Editing a nanobody against mannose-6-phosphate isomerase

The target is mannose-6-phosphate isomerase of the cupin superfamily: MTIDFKDHGKEPYVFNIEDATMKNKNFRTTIWTGEKLQVTLMTIPPGDDIGLEVHKGIDQFLRVESGKGLCQMGPSEDNLNFEKEVNAEDVILVPADTWHNVTTLGEEPLKIYSIYAGPDHKPGTVHKTHEDAENDPDEQ

The starting nanobody, numbered sequentially like the target, is: EVQLVESGGGLVQAGESLRLSCAASGSVTILLGMGWYRQPPGKQREGVAAIFLGGFTDYAESVKGRFAISKANAKNTVYLQMNSLRPEDTAVYYCKVRFKSKSYWGQGTQVTVSS

Backbone model:
């Protein structure tokens, strides 16, 4: 099946998330935005990261489909007291209001998908690179 | 801005050791991770070693057991101890830091290992 990389939100939608995540070429692709959930796919190049951030009032689920990373979490941006290596098939659960980042380790891209417990990004958001995400006015 | 200054490179013979250092300065409140990359002659830049805020370290397979990364938090400085050097380790070595989702690179320091 060919994956249509656009936001299919608010419609019933079934797709293979492993296949989509492995085929995603963007730093971030929003695949489905609903009222209570948002699903994004991410590909993080070697030596890059998802970006240090916090989501107020929103729990986040991430699943590693491929690659190796370092997950850091904590109560403030200068206190990331939780540090764990993550590998394919690992799940990362980020509590609401928790600062976090995931950095790609090794020489292969980190391929992950994320489920936000509420929309975090504008529906249909796509960032080709990490720099595009940083320069996106809708992410400010 | 983050500014990086590498030092410690040079010409050595196979089997010898070098210690690289990289000092980070500027308006930096926290570094997510610090690391070393190298660019061998005619090849693309590749990762060598990284150290993170909590002390986690990661190494390229080709340098495990020979290289050791460490940091001095009070000085915002990262070190790379390179032991049992081989001609294949010849490269320009770059310090890299991640700060606020941006990568900052040093100017590089040449390491040349003669046989």
């Amino acid at each position: 099946m060919t994956i249509d990389f656009k936001d299919h939100g608010k419609e019933p939608y079934v797709f293979n998330i492993e296949d989509a995540t492995m085929k995603n070429k963007n730093f971030r692709t929003t695949i489905w935005t609903g009222e209570k959930l948002q699903v994004t796919l991410m590909t993080i190049p070697p030596g890059d990261d998802i970006g240090l951030e916090v989501h107020k009032g929103i729990d986040q689920f991430l699943r590693v489909e491929s690659g190796k990373g370092l997950c850091q979490m904590g109560p403030s941006e200068d206190n990331l007291n939780f540090e764990k290596e993550v590998n394919a098939e690992d799940v990362i659960l980020v509590p609401a209001d928790t600062w976090h980042n995931v950095t790609t380790l090794g020489e292969e891209p980190l391929k992950i998908y994320s489920i936000y417990a509420g929309p975090d990004h504008k529906p249909g958001t796509v960032h080709k690179t990490h720099e595009d995400a940083e320069n996106d006015p809708d992410e400010q | 801005e983050v500014q990086l200054v590498e030092s410690g490179g040079g010409l050595v013979q196979a089997g010898e050791s070098l210690r690289l250092s990289c000092a980070a300065s500027g308006s930096v409140t926290i570094l997510l991770g610090m690391g070393w990359y190298r660019q061998p002659p005619g090849k693309q830049r590749e990762g060598v070693a990284a150290i993170f805020l909590g002390g986690f370290t990661d190494y390229a397979e080709s340098v495990k057991g020979r290289f050791a990364i460490s940091k001095a938090n009070a000085k915002n400085t990262v070190y790379l101890q390179m032991n049992s050097l081989r001609p294949e380790d010849t490269a320009v070595y770059y310090c890299k830091v991640r700060f606020k989702s941006k990568s900052y690179w040093g100017q590089g320091t040449q390491v040349t290992v003669s046989s």

All structures and outcomes here are computed predictions, untested by experiment.

The first design, p.Phe56Ile, replaces a ring in the binder's CDR2 loop that rests against target Leu70, Glu85 and Leu105. Would you expect it to destabilise the complex?

Result: No, predicted stability stays about the same, and the starting nanobody remains the parent sequence. Ile56 keeps target Leu70 and Glu85 but loses Leu105. Binder Asp58 loses its salt bridge to target Lys68, while a new backbone hydrogen bond from binder Glu61 to target Glu107 may compensate.

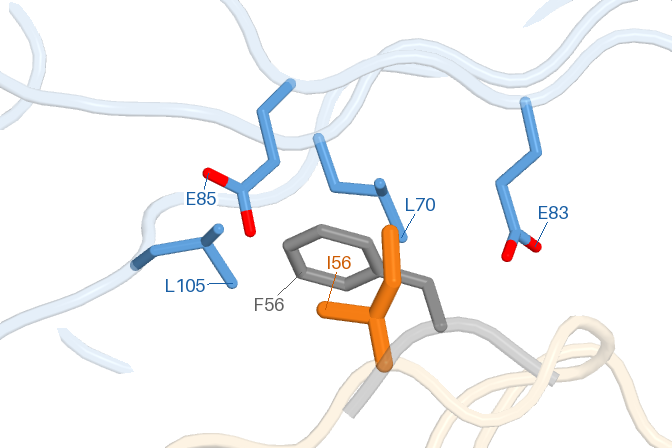
The p.Phe56Ile edit, old side chain gray and new orange, with target Leu70, Glu83, Glu85 and Leu105 in blue. These views use one predicted model apiece and draw its polar contacts as dashes; the text counts only contacts that most of the models share.

The edit p.Phe56Leu replaces the same ring with leucine. Relative to the parent sequence, is this a tighter or a looser binder?

Result: Looser, by prediction. No reliable bound arrangement emerges, so contacts cannot explain why leucine fares worse than its isomer isoleucine.

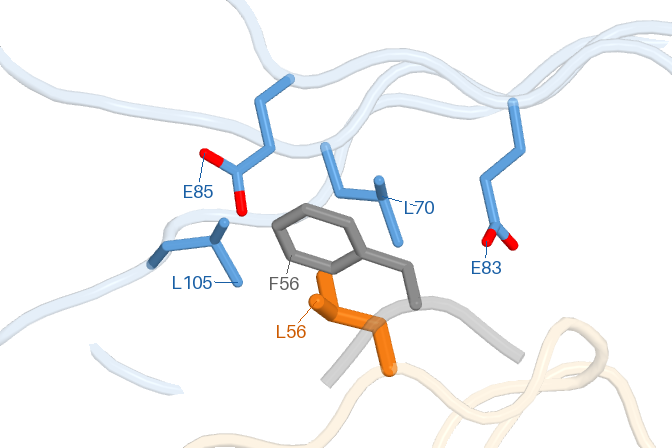
The p.Phe56Leu edit beside target Leu70, Glu83, Glu85 and Leu105.

In CDR2, Gly54 offers only a backbone hydrogen bond to target Glu83. Does p.Gly54Leu weaken or strengthen the binder's grip?

Result: It strengthens the predicted grip and is carried forward. Leu54 keeps the bond and settles against target Asn81, Phe82 and Glu83, probably burying surface that glycine leaves uncovered.

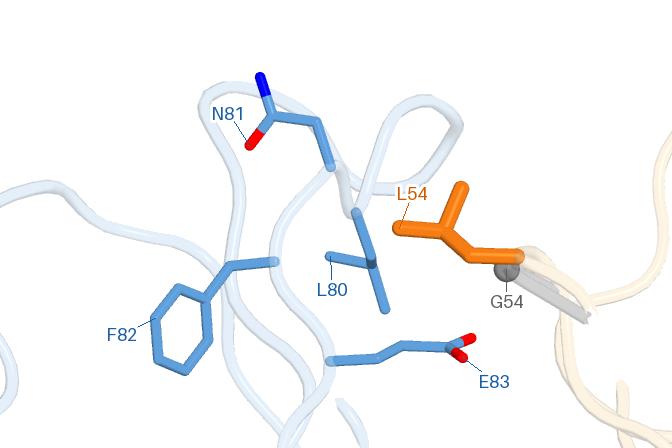
The p.Gly54Leu edit with target Leu80, Asn81, Phe82 and Glu83.

Neighbouring binder Leu53 touches target Leu80 and bonds through its backbone to target Glu83. With p.Leu53Val, does the binder become less sticky?

Result: No, it is predicted to be stickier, and the edit is kept. The backbone bond survives, although binder positions 53 and 32 both lose touch with target Leu80. The contacts do not explain the gain; perhaps the branched valine steadies the loop.

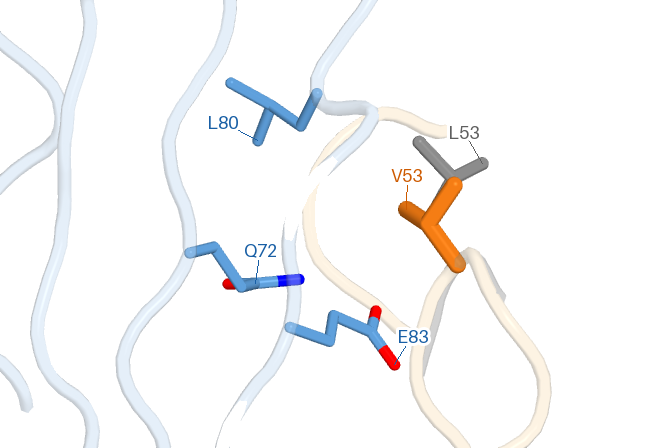
The p.Leu53Val edit near target Gln72, Leu80 and Glu83.

In CDR1, Ile30 has no lasting contact with the target. Would p.Ile30Val be worth keeping for binding purposes?

Result: Yes, predicted binding improves, and this becomes the parent sequence. Val30 lies against target Asp78, binder Thr29 hydrogen-bonds to that aspartate, and binder Lys100 gains a salt bridge to target Glu77. A smaller side chain may let CDR1 approach more closely.

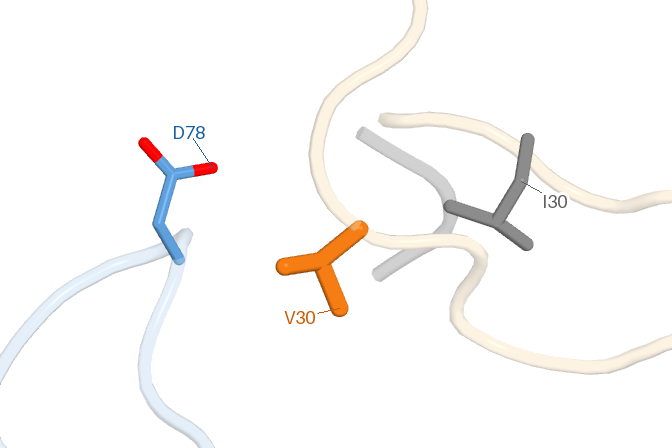
The p.Ile30Val edit beside target Asp78.

The ring of CDR2 Phe52 sits on target Leu70, Thr103 and Leu105. Would p.Phe52Pro bind better or worse than the parent sequence?

Result: Far worse in the prediction, with no dependable placement on the target. Proline likely leaves this largely nonpolar patch uncovered and may distort the binder's backbone.

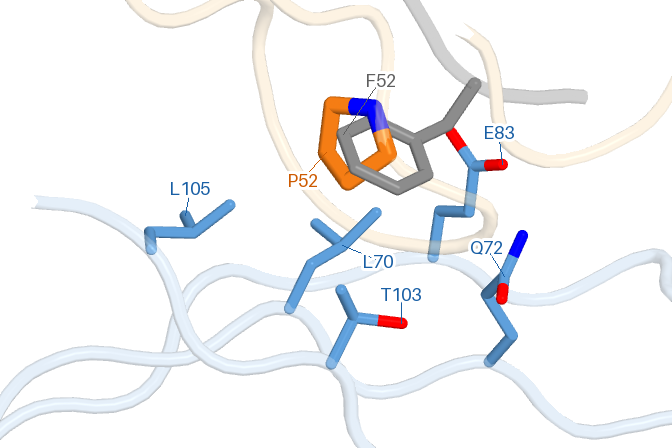
The p.Phe52Pro variant laid onto the earlier pose, with target Leu70, Gln72, Glu83, Thr103 and Leu105.

In CDR3, Lys100 pairs with the opposite charge of target Glu77. Would you expect p.Lys100Ser to destabilise the complex?

Result: Yes, the modelled complex is greatly destabilised. Ser100 only grazes target Leu52 and Glu77. Short and neutral, it cannot form the salt bridge, which probably accounts for the loss.

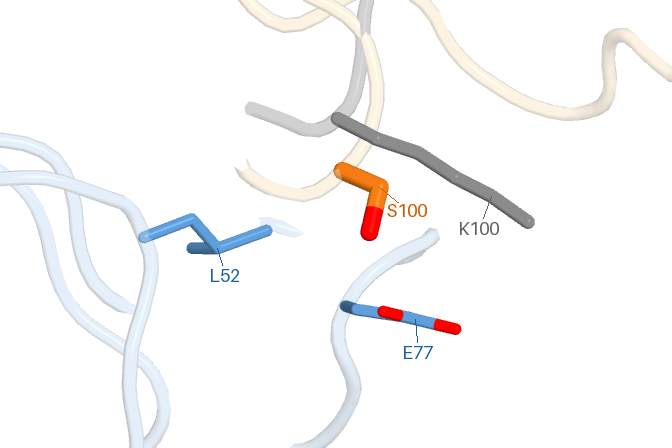
The p.Lys100Ser edit with target Leu52 and Glu77.

Also in CDR3, Lys96 hydrogen-bonds to the backbone of target Gly47. Is p.Lys96Asn a tighter or a looser binder than the parent sequence?

Result: Looser, as computed. Asn96 makes no persistent contact, presumably for lack of reach. A new bond from binder Ser101 to the backbone of target Leu52 appears not to make up the difference.

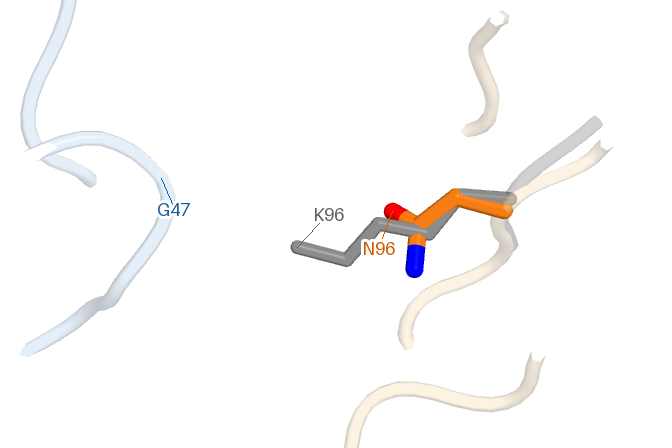
The p.Lys96Asn edit near target Gly47.

Binder Leu54 covers target Asn81, Phe82 and Glu83, with a backbone bond to the last. Does the reversal p.Leu54Gly weaken or strengthen the grip?

Result: It weakens the predicted grip greatly. Gly54 retains only the backbone bond. Binder Tyr37 and Asp58 gain hydrogen bonds to the backbones of target Gly47 and Gly106, respectively, but the lost packing seems to matter more.

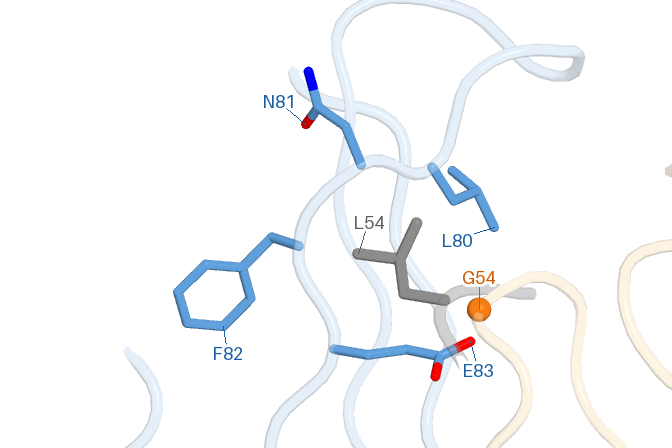
The p.Leu54Gly edit with target Leu80, Asn81, Phe82 and Glu83.

In the current parent sequence, CDR1 Leu32 touches target Leu52 and Leu80, and its backbone bonds to target Gln72. With p.Leu32Phe, does the binder become less sticky?

Result: Yes, it is predicted to be far less sticky. Phe32 touches both target leucines and Glu77 but loses the hydrogen bond. The bulkier ring may push the backbone out of position.

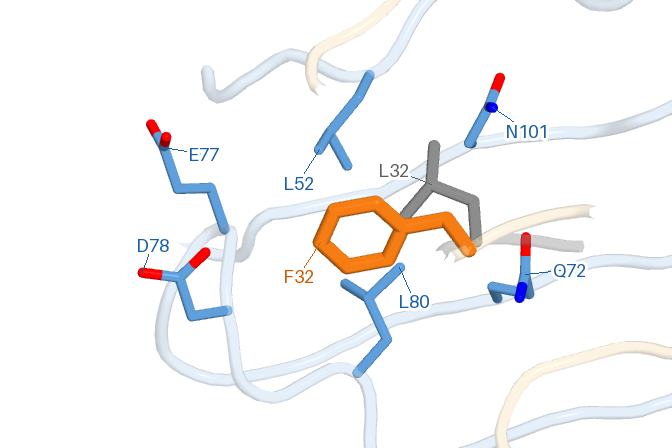
The p.Leu32Phe edit among target Leu52, Gln72, Glu77, Asp78, Leu80 and Asn101.

The edit p.Phe52Met puts a flexible chain in place of the binder ring covering target Leu70, Thr103 and Leu105. Would it be worth keeping?

Result: No, predicted binding declines sharply, and no trustworthy pose emerges. Methionine is also hydrophobic, which suggests that the patch needs the ring's flat, rigid shape as well.

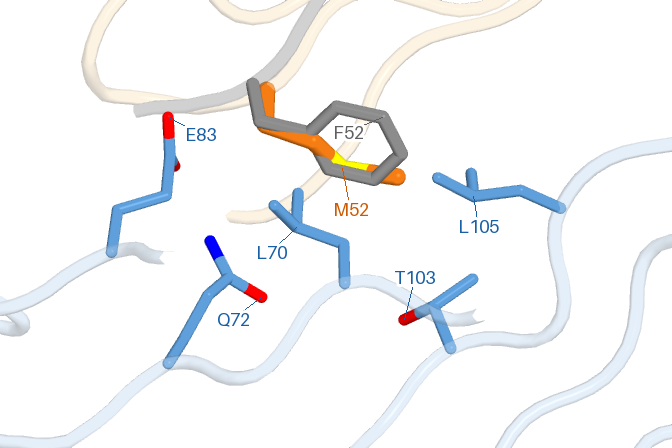
The p.Phe52Met edit with target Leu70, Gln72, Glu83, Thr103 and Leu105.

The edit p.Leu32Val shortens the CDR1 residue that meets target Leu52, Leu80 and Gln72. Would it bind better or worse than the parent sequence?

Result: Far worse, by prediction. Val32 keeps the Gln72 bond and Leu80 contact but misses target Leu52. Binder Thr29 loses its bond to target Asp78, while binder Ser101 gains one to the target Leu52 backbone. With phenylalanine also disfavoured, leucine's size and shape seem to suit this site.

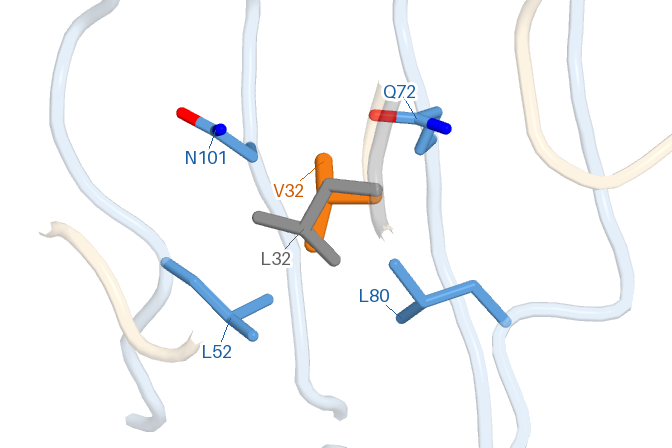
The p.Leu32Val edit among target Leu52, Gln72, Leu80 and Asn101.

The edit p.Phe52Trp enlarges the binder ring lying over target Leu70, Thr103 and Leu105. Would you expect it to destabilise the complex?

Result: Yes, a large loss of stability is predicted. Trp52 keeps both target leucines but trades Thr103 for Glu83. Being aromatic is apparently insufficient, and the larger ring probably fits less snugly.

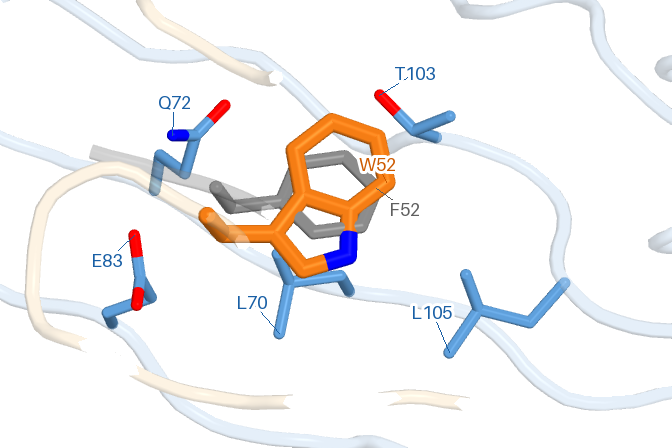
The p.Phe52Trp edit with target Leu70, Gln72, Glu83, Thr103 and Leu105.

With p.Leu54Ala, a methyl group replaces the binder side chain spanning target Asn81, Phe82 and Glu83. Is this design a tighter or a looser binder?

Result: Much looser, as modelled. Ala54 still touches and bonds to target Glu83 but loses Asn81 and Phe82. Like glycine, it seems too small to cover this strand.

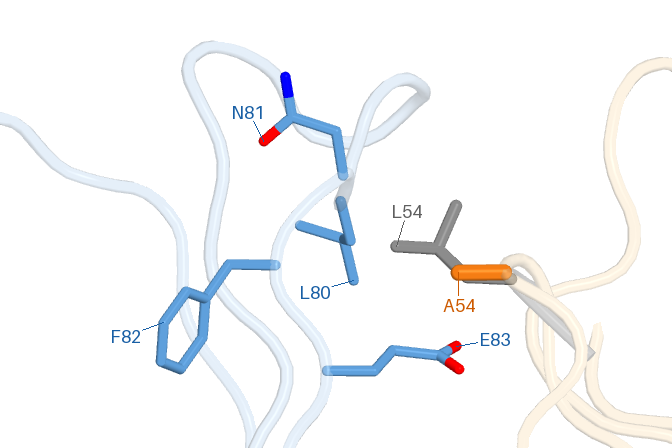
The p.Leu54Ala edit beside target Leu80, Asn81, Phe82 and Glu83.

In CDR1, Val30 leans on target Asp78. Does removing its side chain with p.Val30Gly weaken or strengthen the grip?

Result: It strengthens the predicted grip and joins the parent sequence. The Gly30 backbone now bonds to target Asp78, while binder Thr29 loses its bond there. Binder Leu32 gains contact with target Asn101, and binder Lys100 with target Leu52 and Trp99. As with the step from isoleucine to valine, less bulk may allow closer seating.

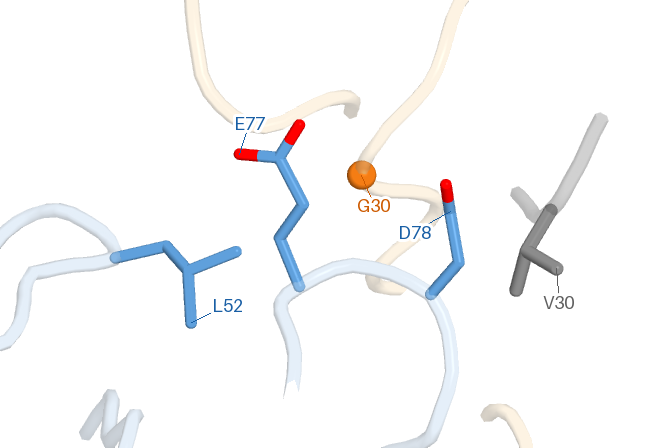
The p.Val30Gly edit, with the old binder laid onto the new pose, near target Leu52, Glu77 and Asp78.

In CDR3, Arg98 forms salt bridges with target Asp49 and Glu134. Would p.Arg98Val bind better or worse than the parent sequence?

Result: Worse, by prediction. Val98 has no stable contact, and binder Lys100 loses target Trp99. Binder Ser101 gains a hydrogen bond to target Glu134, likely a poor substitute for the charge pairing.

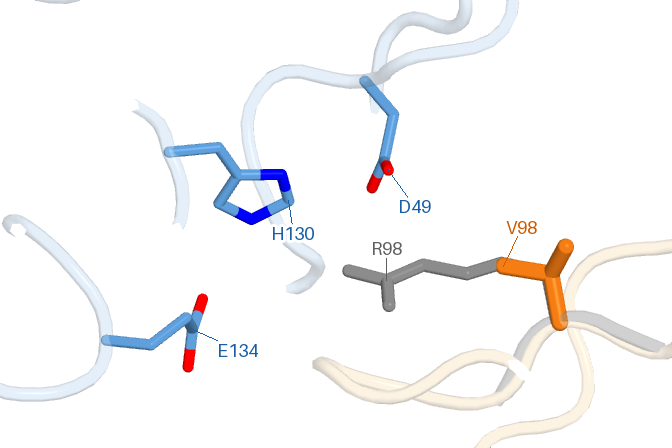
The p.Arg98Val edit near target Asp49, His130 and Glu134.

The best design overall is p.Ile30Gly + p.Leu53Val + p.Gly54Leu, predicted to bind far better than the start, with a confidently modelled interface: EVQLVESGGGLVQAGESLRLSCAASGSVTGLLGMGWYRQPPGKQREGVAAIFVLGFTDYAESVKGRFAISKANAKNTVYLQMNSLRPEDTAVYYCKVRFKSKSYWGQGTQVTVSS

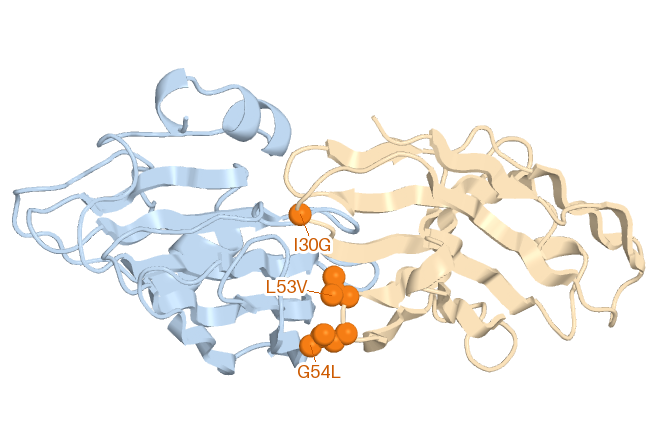
The final complex, target pale blue and binder pale orange, with side chains that differ from the start as orange spheres.

What does this target want from a binder? In CDR2, the predictions favour Phe52 over target Leu70, Thr103 and Leu105, compact Val53, and Leu54 along target Asn81 to Glu83, with backbone bonds to Glu83. Binder position 56 accepts phenylalanine or isoleucine. In CDR1, they favour glycine at 30 beside target Asp78, and Leu32, which reaches target Leu52 while bonding to Gln72. In CDR3, they favour long, positive side chains: Lys96 for target Gly47, Arg98 for target Asp49 and Glu134, and Lys100, which pairs with target Glu77 in an earlier design and lies against target Leu52 and Trp99 in the final one.

The predictions argue against proline, methionine or tryptophan at binder position 52, glycine or alanine at 54, leucine at 56, phenylalanine or valine at 32, and short, neutral replacements at 96, 98 and 100.